# Mutating a minibinder against a DUF4326 domain-containing protein

The surface covered by the binder, on a DUF4326 domain-containing protein from Actinomycetes, combined exposed hydrophobic side chains, accessible loop backbone and scattered charges. The binder was an 85-residue design with three helices and a long loop rich in proline and aspartate.

Target sequence: MRTTVIDLHGRRDHPAYDPALNPNVIYIGRYQGWGAGRILLGHPLGNPFSVKRFGLYESLVKYADWLFSDAERVVLARSLRGKTLGCWCLDTRPACHGLIVAAVADDDLGRIAAVLELALEARP

Starting binder: QEEEEEEEELLRRLARAQFESYKKSGFDPDFLRRMAEAYRRTAERYRENGPPPPDDDDDDDEENEELQLKAARFQAEQFEALLAA

The predicted pose of the binder on its target:
């Protein structure tokens, strides 16, 4: 059973934003607010390492280290096996932390290296 | 103050909806308890270290930081309350 990541861009009014309407999509990002009462609650595995601050590659390297530094985070990631994970990243970036979570959920740790390679190749 | 109260009620409502959505996704109570603890640890990290700066297309930074901490606390609180019921 494969864990997948989808991009939520263009779906802001889609049922995937409303937890009551689409329980099969698990938002995996951080808290997002757009004003006017539009809020998307974060997930505990949201990436705490800002891509703006660190760049994509360094952010994801820090994320992987952070994820594995706490056994409870690994347990959370494994619980997501077979779910569809939603994030905002893949419209504009070749990789995101959701792909690392999916790799852990599927016990495919080699995929983490592939994700980091995509991020490395995108460096200016 | 009235805007703050409205935002807090919205956060609680969304957290309850999120909990119910996770149940429909097949997460059992033991795992939902782990999530509650993870949200509480997230709030604690945010309080101690500040929440991370926004990544994309973000609003006012300071208000967003306050709301990130508050949301994590409310998510933990609502999950704990619903698990106790």
């Amino acid at each position: 059973m494969r864990t997948t990541v989808i991009d939520l861009h263009g779906r802001r009014d889609h049922p995937a934003y409303d937890p009551a309407l689409n329980p099969n999509v698990i938002y995996i990002g951080r808290y997002q607010g757009w004003g006017a009462g539009r809020i998307l609650l974060g997930h505990p595995l949201g990436n705490p390492f800002s891509v703006k601050r660190f760049g994509l590659y360094e952010s994801l390297v820090k994320y992987a280290d952070w994820l594995f530094s706490d056994a409870e985070r690994v347990v959370l990631a494994r619980s997501l096996r077979g779910k569809t994970l939603g994030c905002w990243c893949l419209d504009t970036r070749p990789a995101c932390h959701g792909l690392i979570v999916a790799a852990v959920a599927d016990d495919d740790l080699g995929r983490i290296a592939a994700v980091l390679e995509l991020a490395l190749e995108a460096r200016p | 103050q009235e805007e703050e109260e409205e935002e807090e009620e919205l956060l609680r409502r969304l957290a309850r909806a999120q909990f119910e959505s996770y149940k429909k996704s097949g997460f059992d109570p033991d795992f939902l308890r782990r999530m509650a603890e993870a949200y509480r640890r997230t709030a604690e990290r945010y309080r101690e270290n500040g929440p991370p700066p926004p990544d994309d297309d973000d609003d006012d930074d300071e208000e967003n930081e306050e709301l990130q901490l508050k949301a994590a606390r409310f998510q933990a609180e609502q999950f704990e309350a619903l698990l106790a019921a």

Binder helix 1 lay along target I39, L41 and P23, while helix 2 crossed target P44 and the helix bearing E72 and S79. The long loop and helix 3 flanked target R30 and Y31.

All structures and binding effects here were computed by a prediction model, not measured. Each round mutated the best design so far and was compared with it, and only improvements were carried forward.

## Round 1: F31D

Grafting F31D onto the starting binder improved its predicted grip. The helix 2 phenylalanine had rested against target S79, which the aspartate only grazed, and binder N64 gained contact with target Y31. A small polar residue may suit the serine better than an aromatic ring, though the contacts gave no clear explanation. F31D was kept.

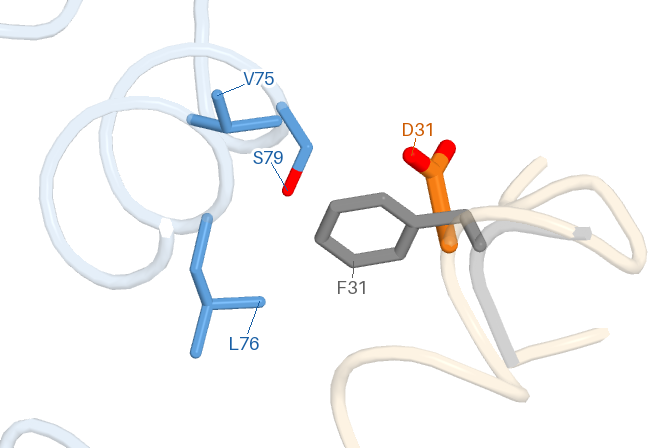
F31D near target V75, L76 and S79, with the old side chain gray, the new one orange and target residues blue. Dashes in these pictures mark polar contacts in a single prediction; the text counts only contacts that most of the models share.

## Round 2: L14Y and R34K

Introduced together, L14Y and R34K were neutral for predicted binding. In helix 1, tyrosine covered target I39 and L41 as leucine had. In helix 2, lysine stayed against target V75 but lost the arginine's salt bridge to target E72. Either that bridge mattered little or the mutations offset each other.

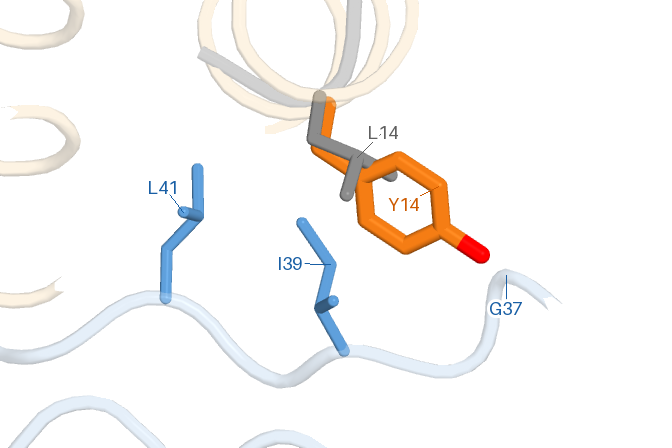
L14Y beside target G37, I39 and L41.

## Round 3: A15Q and P54E

Once A15Q and P54E were introduced, the modelled interaction weakened sharply. Glutamine pressed against target L41, which the helix 1 alanine had only skimmed. The loop glutamate formed a salt bridge with target R30, while binder D55 lost its own. Crowding at position 15 or a floppier loop could have been responsible.

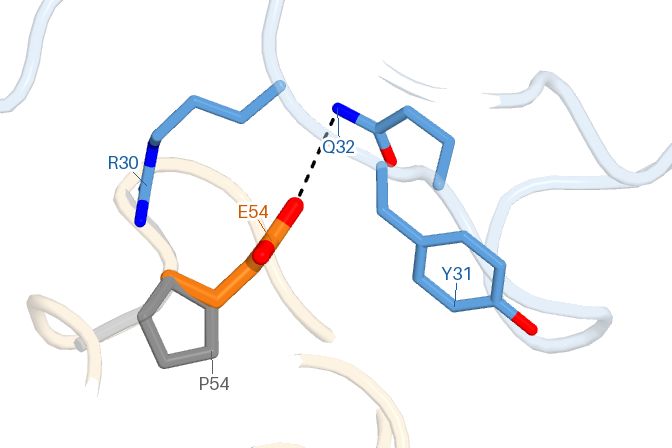
P54E with target R30, Y31 and Q32.

## Round 4: P53E and Q68E

P53E and Q68E raised predicted binding over the best design so far. In helix 3, E68 retained the glutamine's contact with target Y31 and took over the salt bridge to target R30 from binder D55. In the loop, E53 preserved the backbone hydrogen bond to R30 and lay against target R53 instead of S50. Added negative charge plausibly suited these arginines, but neither mutation was tested alone. Both were kept.

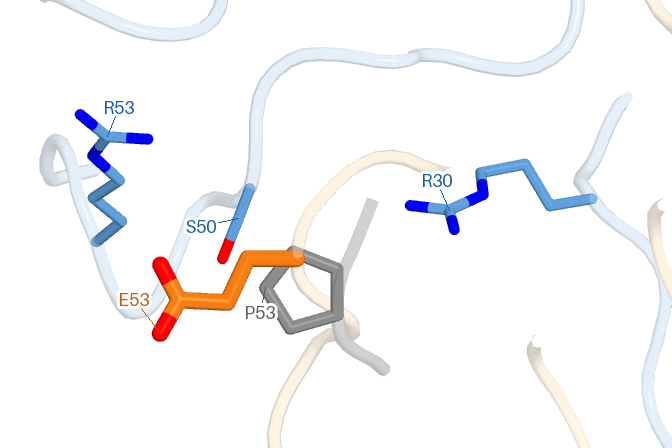
P53E among target R30, S50 and R53.

## Round 5: A38L

Adding A38L tightened the binder's predicted hold. The helix 2 alanine had reached only target P44, whereas leucine also met E72, R73 and L76. It probably filled spare room between the proline and the target helix, burying nonpolar surface. A38L was kept.

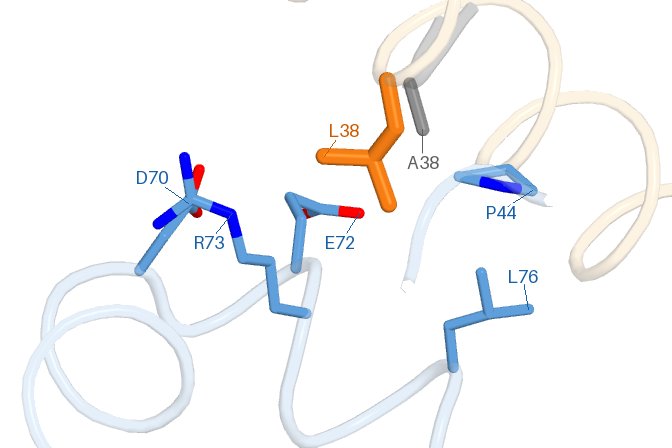
A38L with target P44, D70, E72, R73 and L76.

## Round 6: K24A and A85Q

In this binder, K24A and A85Q made no clear difference to computed binding. The helix 1 lysine had no persistent target contact, and alanine merely brushed target P23. Position 85, at the C-terminus, stayed out of the interface.

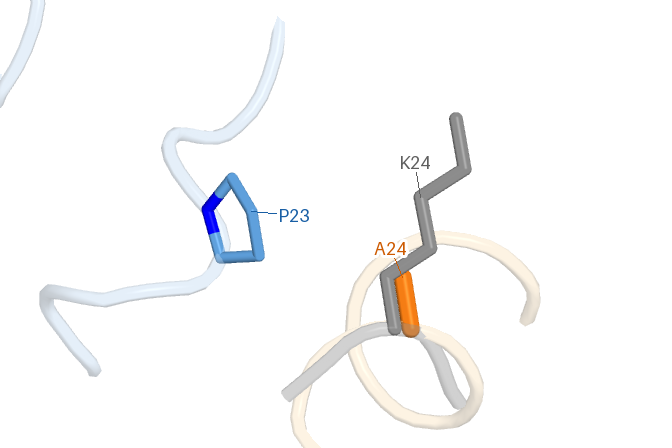
K24A near target P23.

## Round 7: Y39F

With Y39F in place, the predicted interaction persisted about unaltered. The helix 2 ring still rested on target H43 and P44, but removing its hydroxyl cost the hydrogen bond to the target G42 backbone. Binder Q18 bonded to G42 instead, perhaps compensating.

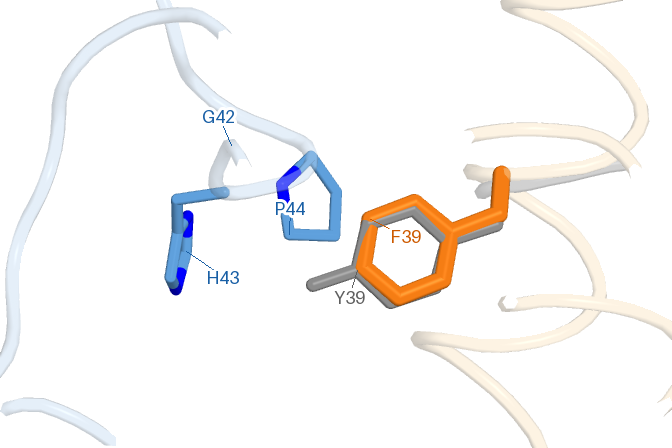
Y39F beside target G42, H43 and P44.

## Round 8: N64H

N64H left predicted binding level with the best design so far. Histidine in helix 3 settled against target Y31, which asparagine had only grazed. Meanwhile, binder E53 traded target R53 for a salt bridge with target K52, with no evident net benefit.

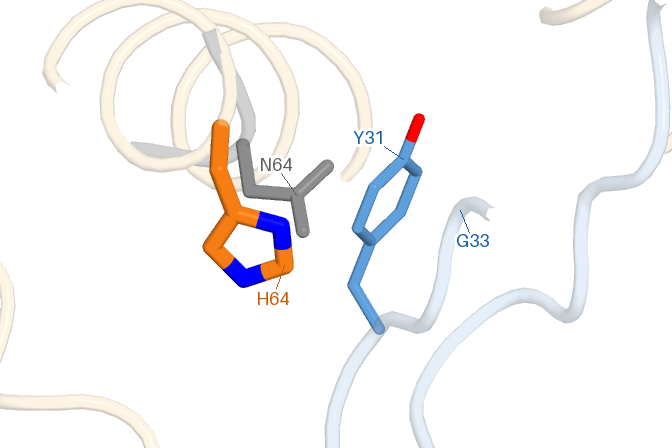
N64H near target Y31 and G33.

## Round 9: S25A and N64H

Grafting on S25A and N64H left the modelled grip essentially unchanged. At the end of helix 1, alanine replaced the serine's hydrogen bond to the target P23 backbone with nonpolar contact, while its own backbone still bonded to target K83. Histidine again met target Y31.

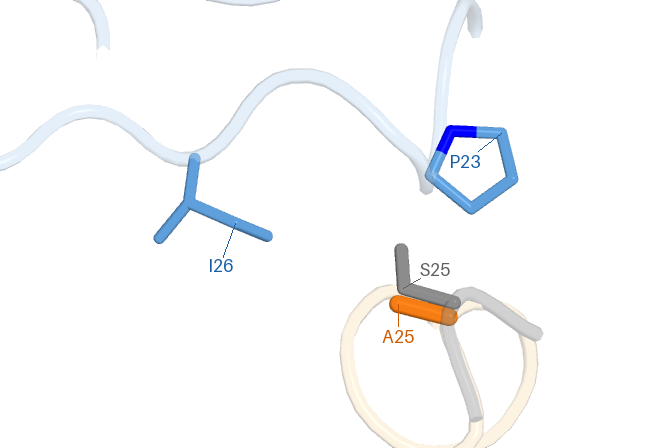
S25A beside target P23 and I26.

## Round 10: S25A and Y39F

As a pair, S25A and Y39F were a neutral change for predicted binding. The hydroxyl bonds to target P23 and G42 disappeared, and binder Q18 again stepped in at G42. Neither hydroxyl appeared essential, even with both removed.

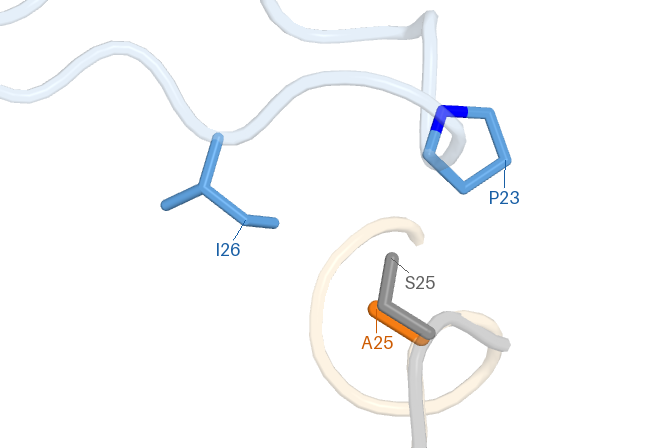
S25A with target P23 and I26.

## Round 11: A15K and E53F

After A15K and E53F went in, the computed interaction became much weaker. Lysine pushed against target L41, as glutamine had. Phenylalanine kept the glutamate's contacts with target R30 and R53 but lacked its charge, and binder P52 and P54 lost backbone hydrogen bonds to target R30 and S50. As in round 3, position 15 had grown, suggesting limited room there, although each time a loop mutation could equally have been to blame.

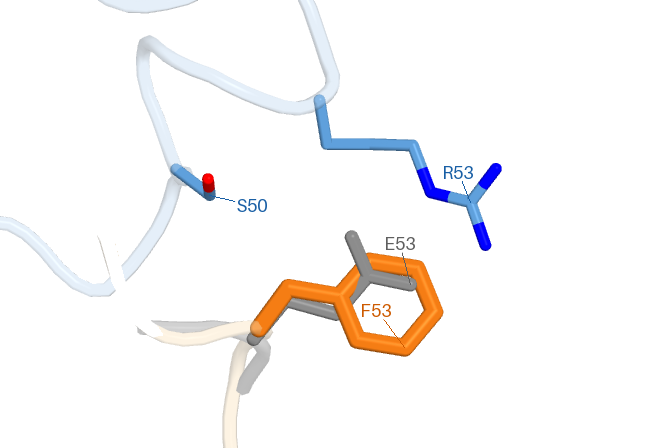
E53F near target S50 and R53.

## Round 12: D61P

For D61P, predicted binding was flat against the best design so far. The helix 3 aspartate had no lasting contact, and proline only skimmed target Q32, G33 and W34. Binder D57 gained a salt bridge to target R93 and binder D58 reached target Q32 and W88, while binder P54 lost its bond to target S50. The loop apparently had comparable alternative arrangements.

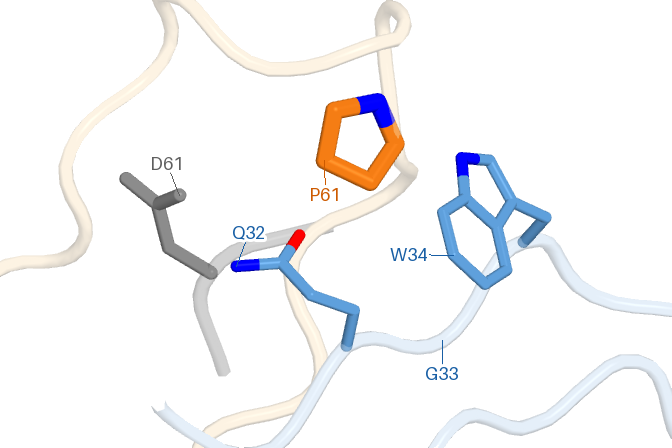
D61P near target Q32, G33 and W34, with the old binder laid onto the new pose.

## Round 13: P54S and N64H

Adding P54S and N64H did little to the predicted grip. The loop serine lost the proline's backbone hydrogen bond to target S50, and histidine once more lay against target Y31. Proline thus seemed dispensable here, so its loss was an unlikely sole cause of the drop in round 3.

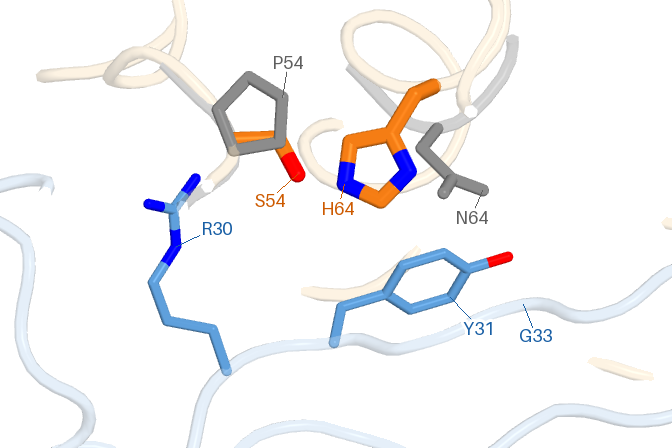
P54S and N64H with target R30, Y31 and G33.

## Round 14: S25A

Introduced alone, S25A was neutral for modelled binding. Alanine touched target P23 rather than hydrogen-bonding to it, and the backbone bond to target K83 remained, consistent with either small side chain fitting here.

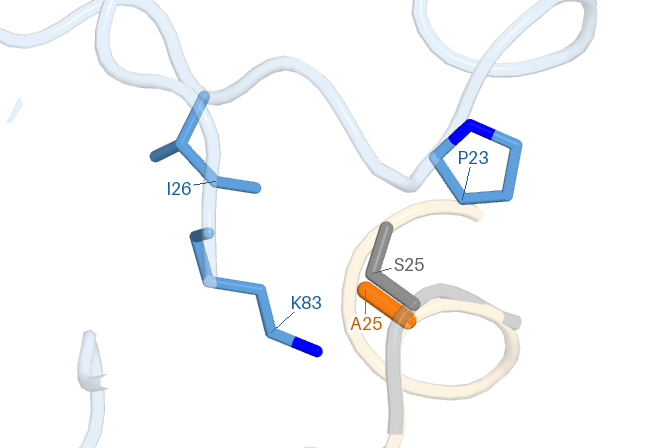
S25A among target P23, I26 and K83.

## Round 15: E20R

Once E20R was made, the predicted interaction held steady. Neither side chain at this helix 1 position engaged the target consistently, which likely made the charge reversal harmless.

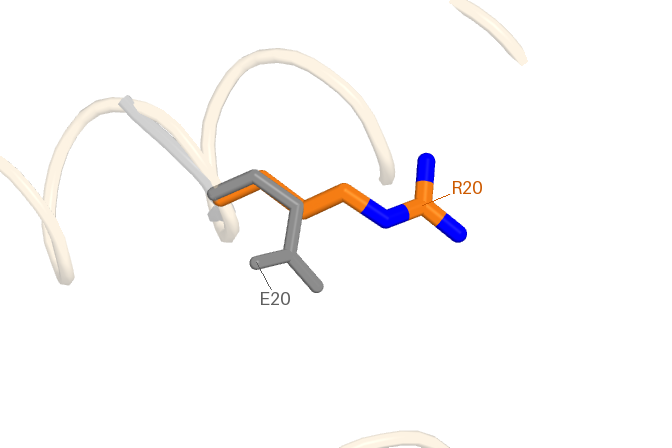
E20R, with no target residue close enough to be drawn.

## Round 16: D31P and L67I

D31P and L67I lowered predicted binding relative to the best design so far. Proline sat more closely against target S79 than aspartate had, and isoleucine preserved the leucine's contact with target Y31. Binder R34 lost close contact with target E72 and L76, and binder S25 lost its bond to target P23. Proline may have distorted helix 2, but β-branched isoleucine could also have suited helix 3 less well.

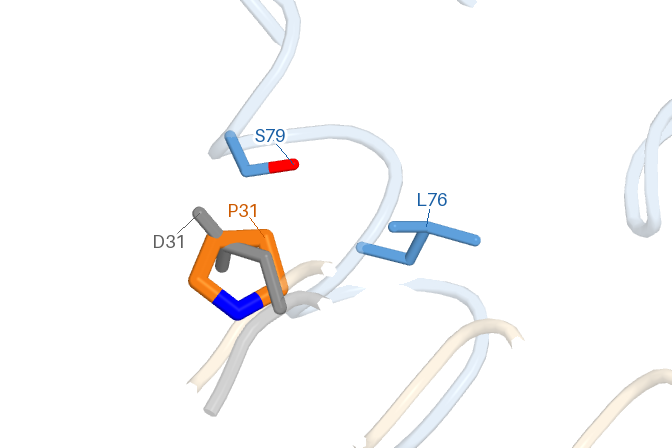
D31P near target L76 and S79.

## Round 17: K24A

Grafted on by itself, K24A left the computed grip about the same. Alanine rested against target P23, where lysine had made no consistent contact, but this small patch at the rim seemed to add little.

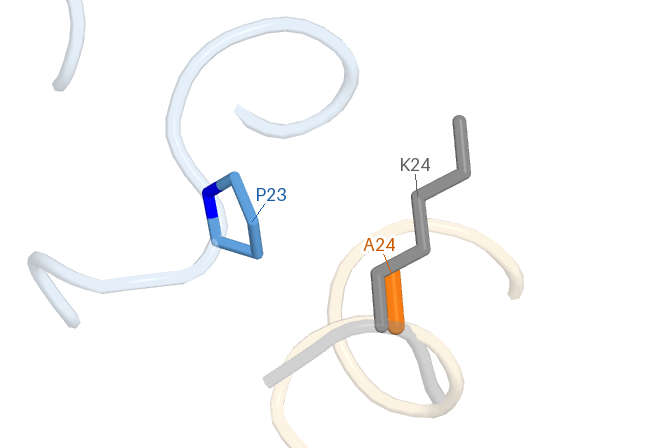
K24A beside target P23.

## Round 18: L10Q

In this binder, L10Q was neutral for predicted binding. The helix 1 leucine had covered target G37 and I39, whereas glutamine hydrogen-bonded to the G37 backbone. The polar bond may have made up for the lost hydrophobic contact.

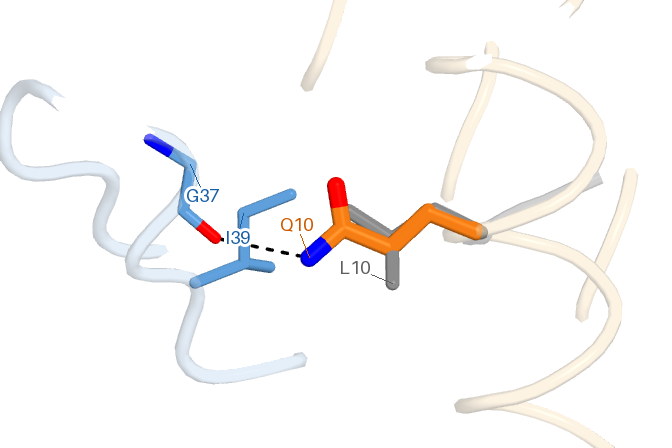
L10Q with target G37 and I39.

## The best design

The best design was the one from round 5, carrying F31D, A38L, P53E and Q68E. It was predicted to bind far better than the starting binder, with a confidently modelled interface.

Final binder: QEEEEEEEELLRRLARAQFESYKKSGFDPDDLRRMAELYRRTAERYRENGPPEPDDDDDDDEENEELELKAARFQAEQFEALLAA

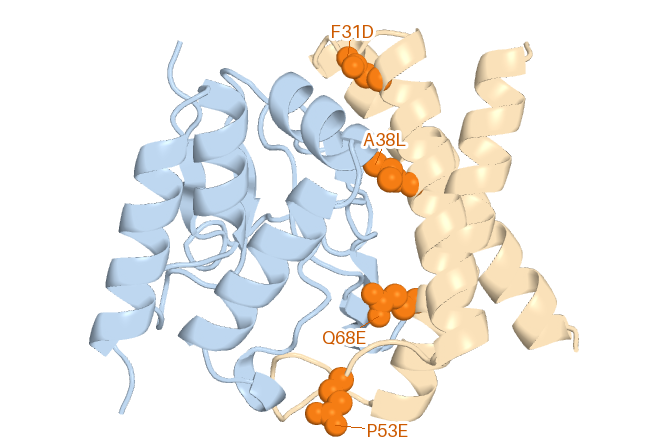
The final complex, with the target pale blue, the binder pale orange and side chains that differ from the start as orange spheres.

## What this target wants from a binder

The predictions favored a leucine-sized hydrophobe at binder position 38, between target P44 and L76, and aspartate over phenylalanine at position 31. They also favored glutamates at binder positions 53 and 68, tested as a pair, near target R53 and R30.

The rest of the modelled interface relied largely on nonpolar side chains: binder L11 and L14 on target I39, Y22 and F27 on target I26, an aromatic ring at 39 on target H43 and P44, and L67 and A71 on target Y31. Binder R33, R34 and R41 paired with target E72 and D70, though these charges were never tested in isolation. Binder positions 10, 20, 24, 25, 61 and 64 tolerated the substitutions tried.

The predictions argued against long side chains at binder position 15, glutamate at 54, phenylalanine at 53, proline at 31 and isoleucine at 67. Each appeared only in a double mutant, so none was individually shown to be harmful. Extra contacts alone did not reliably improve predicted binding.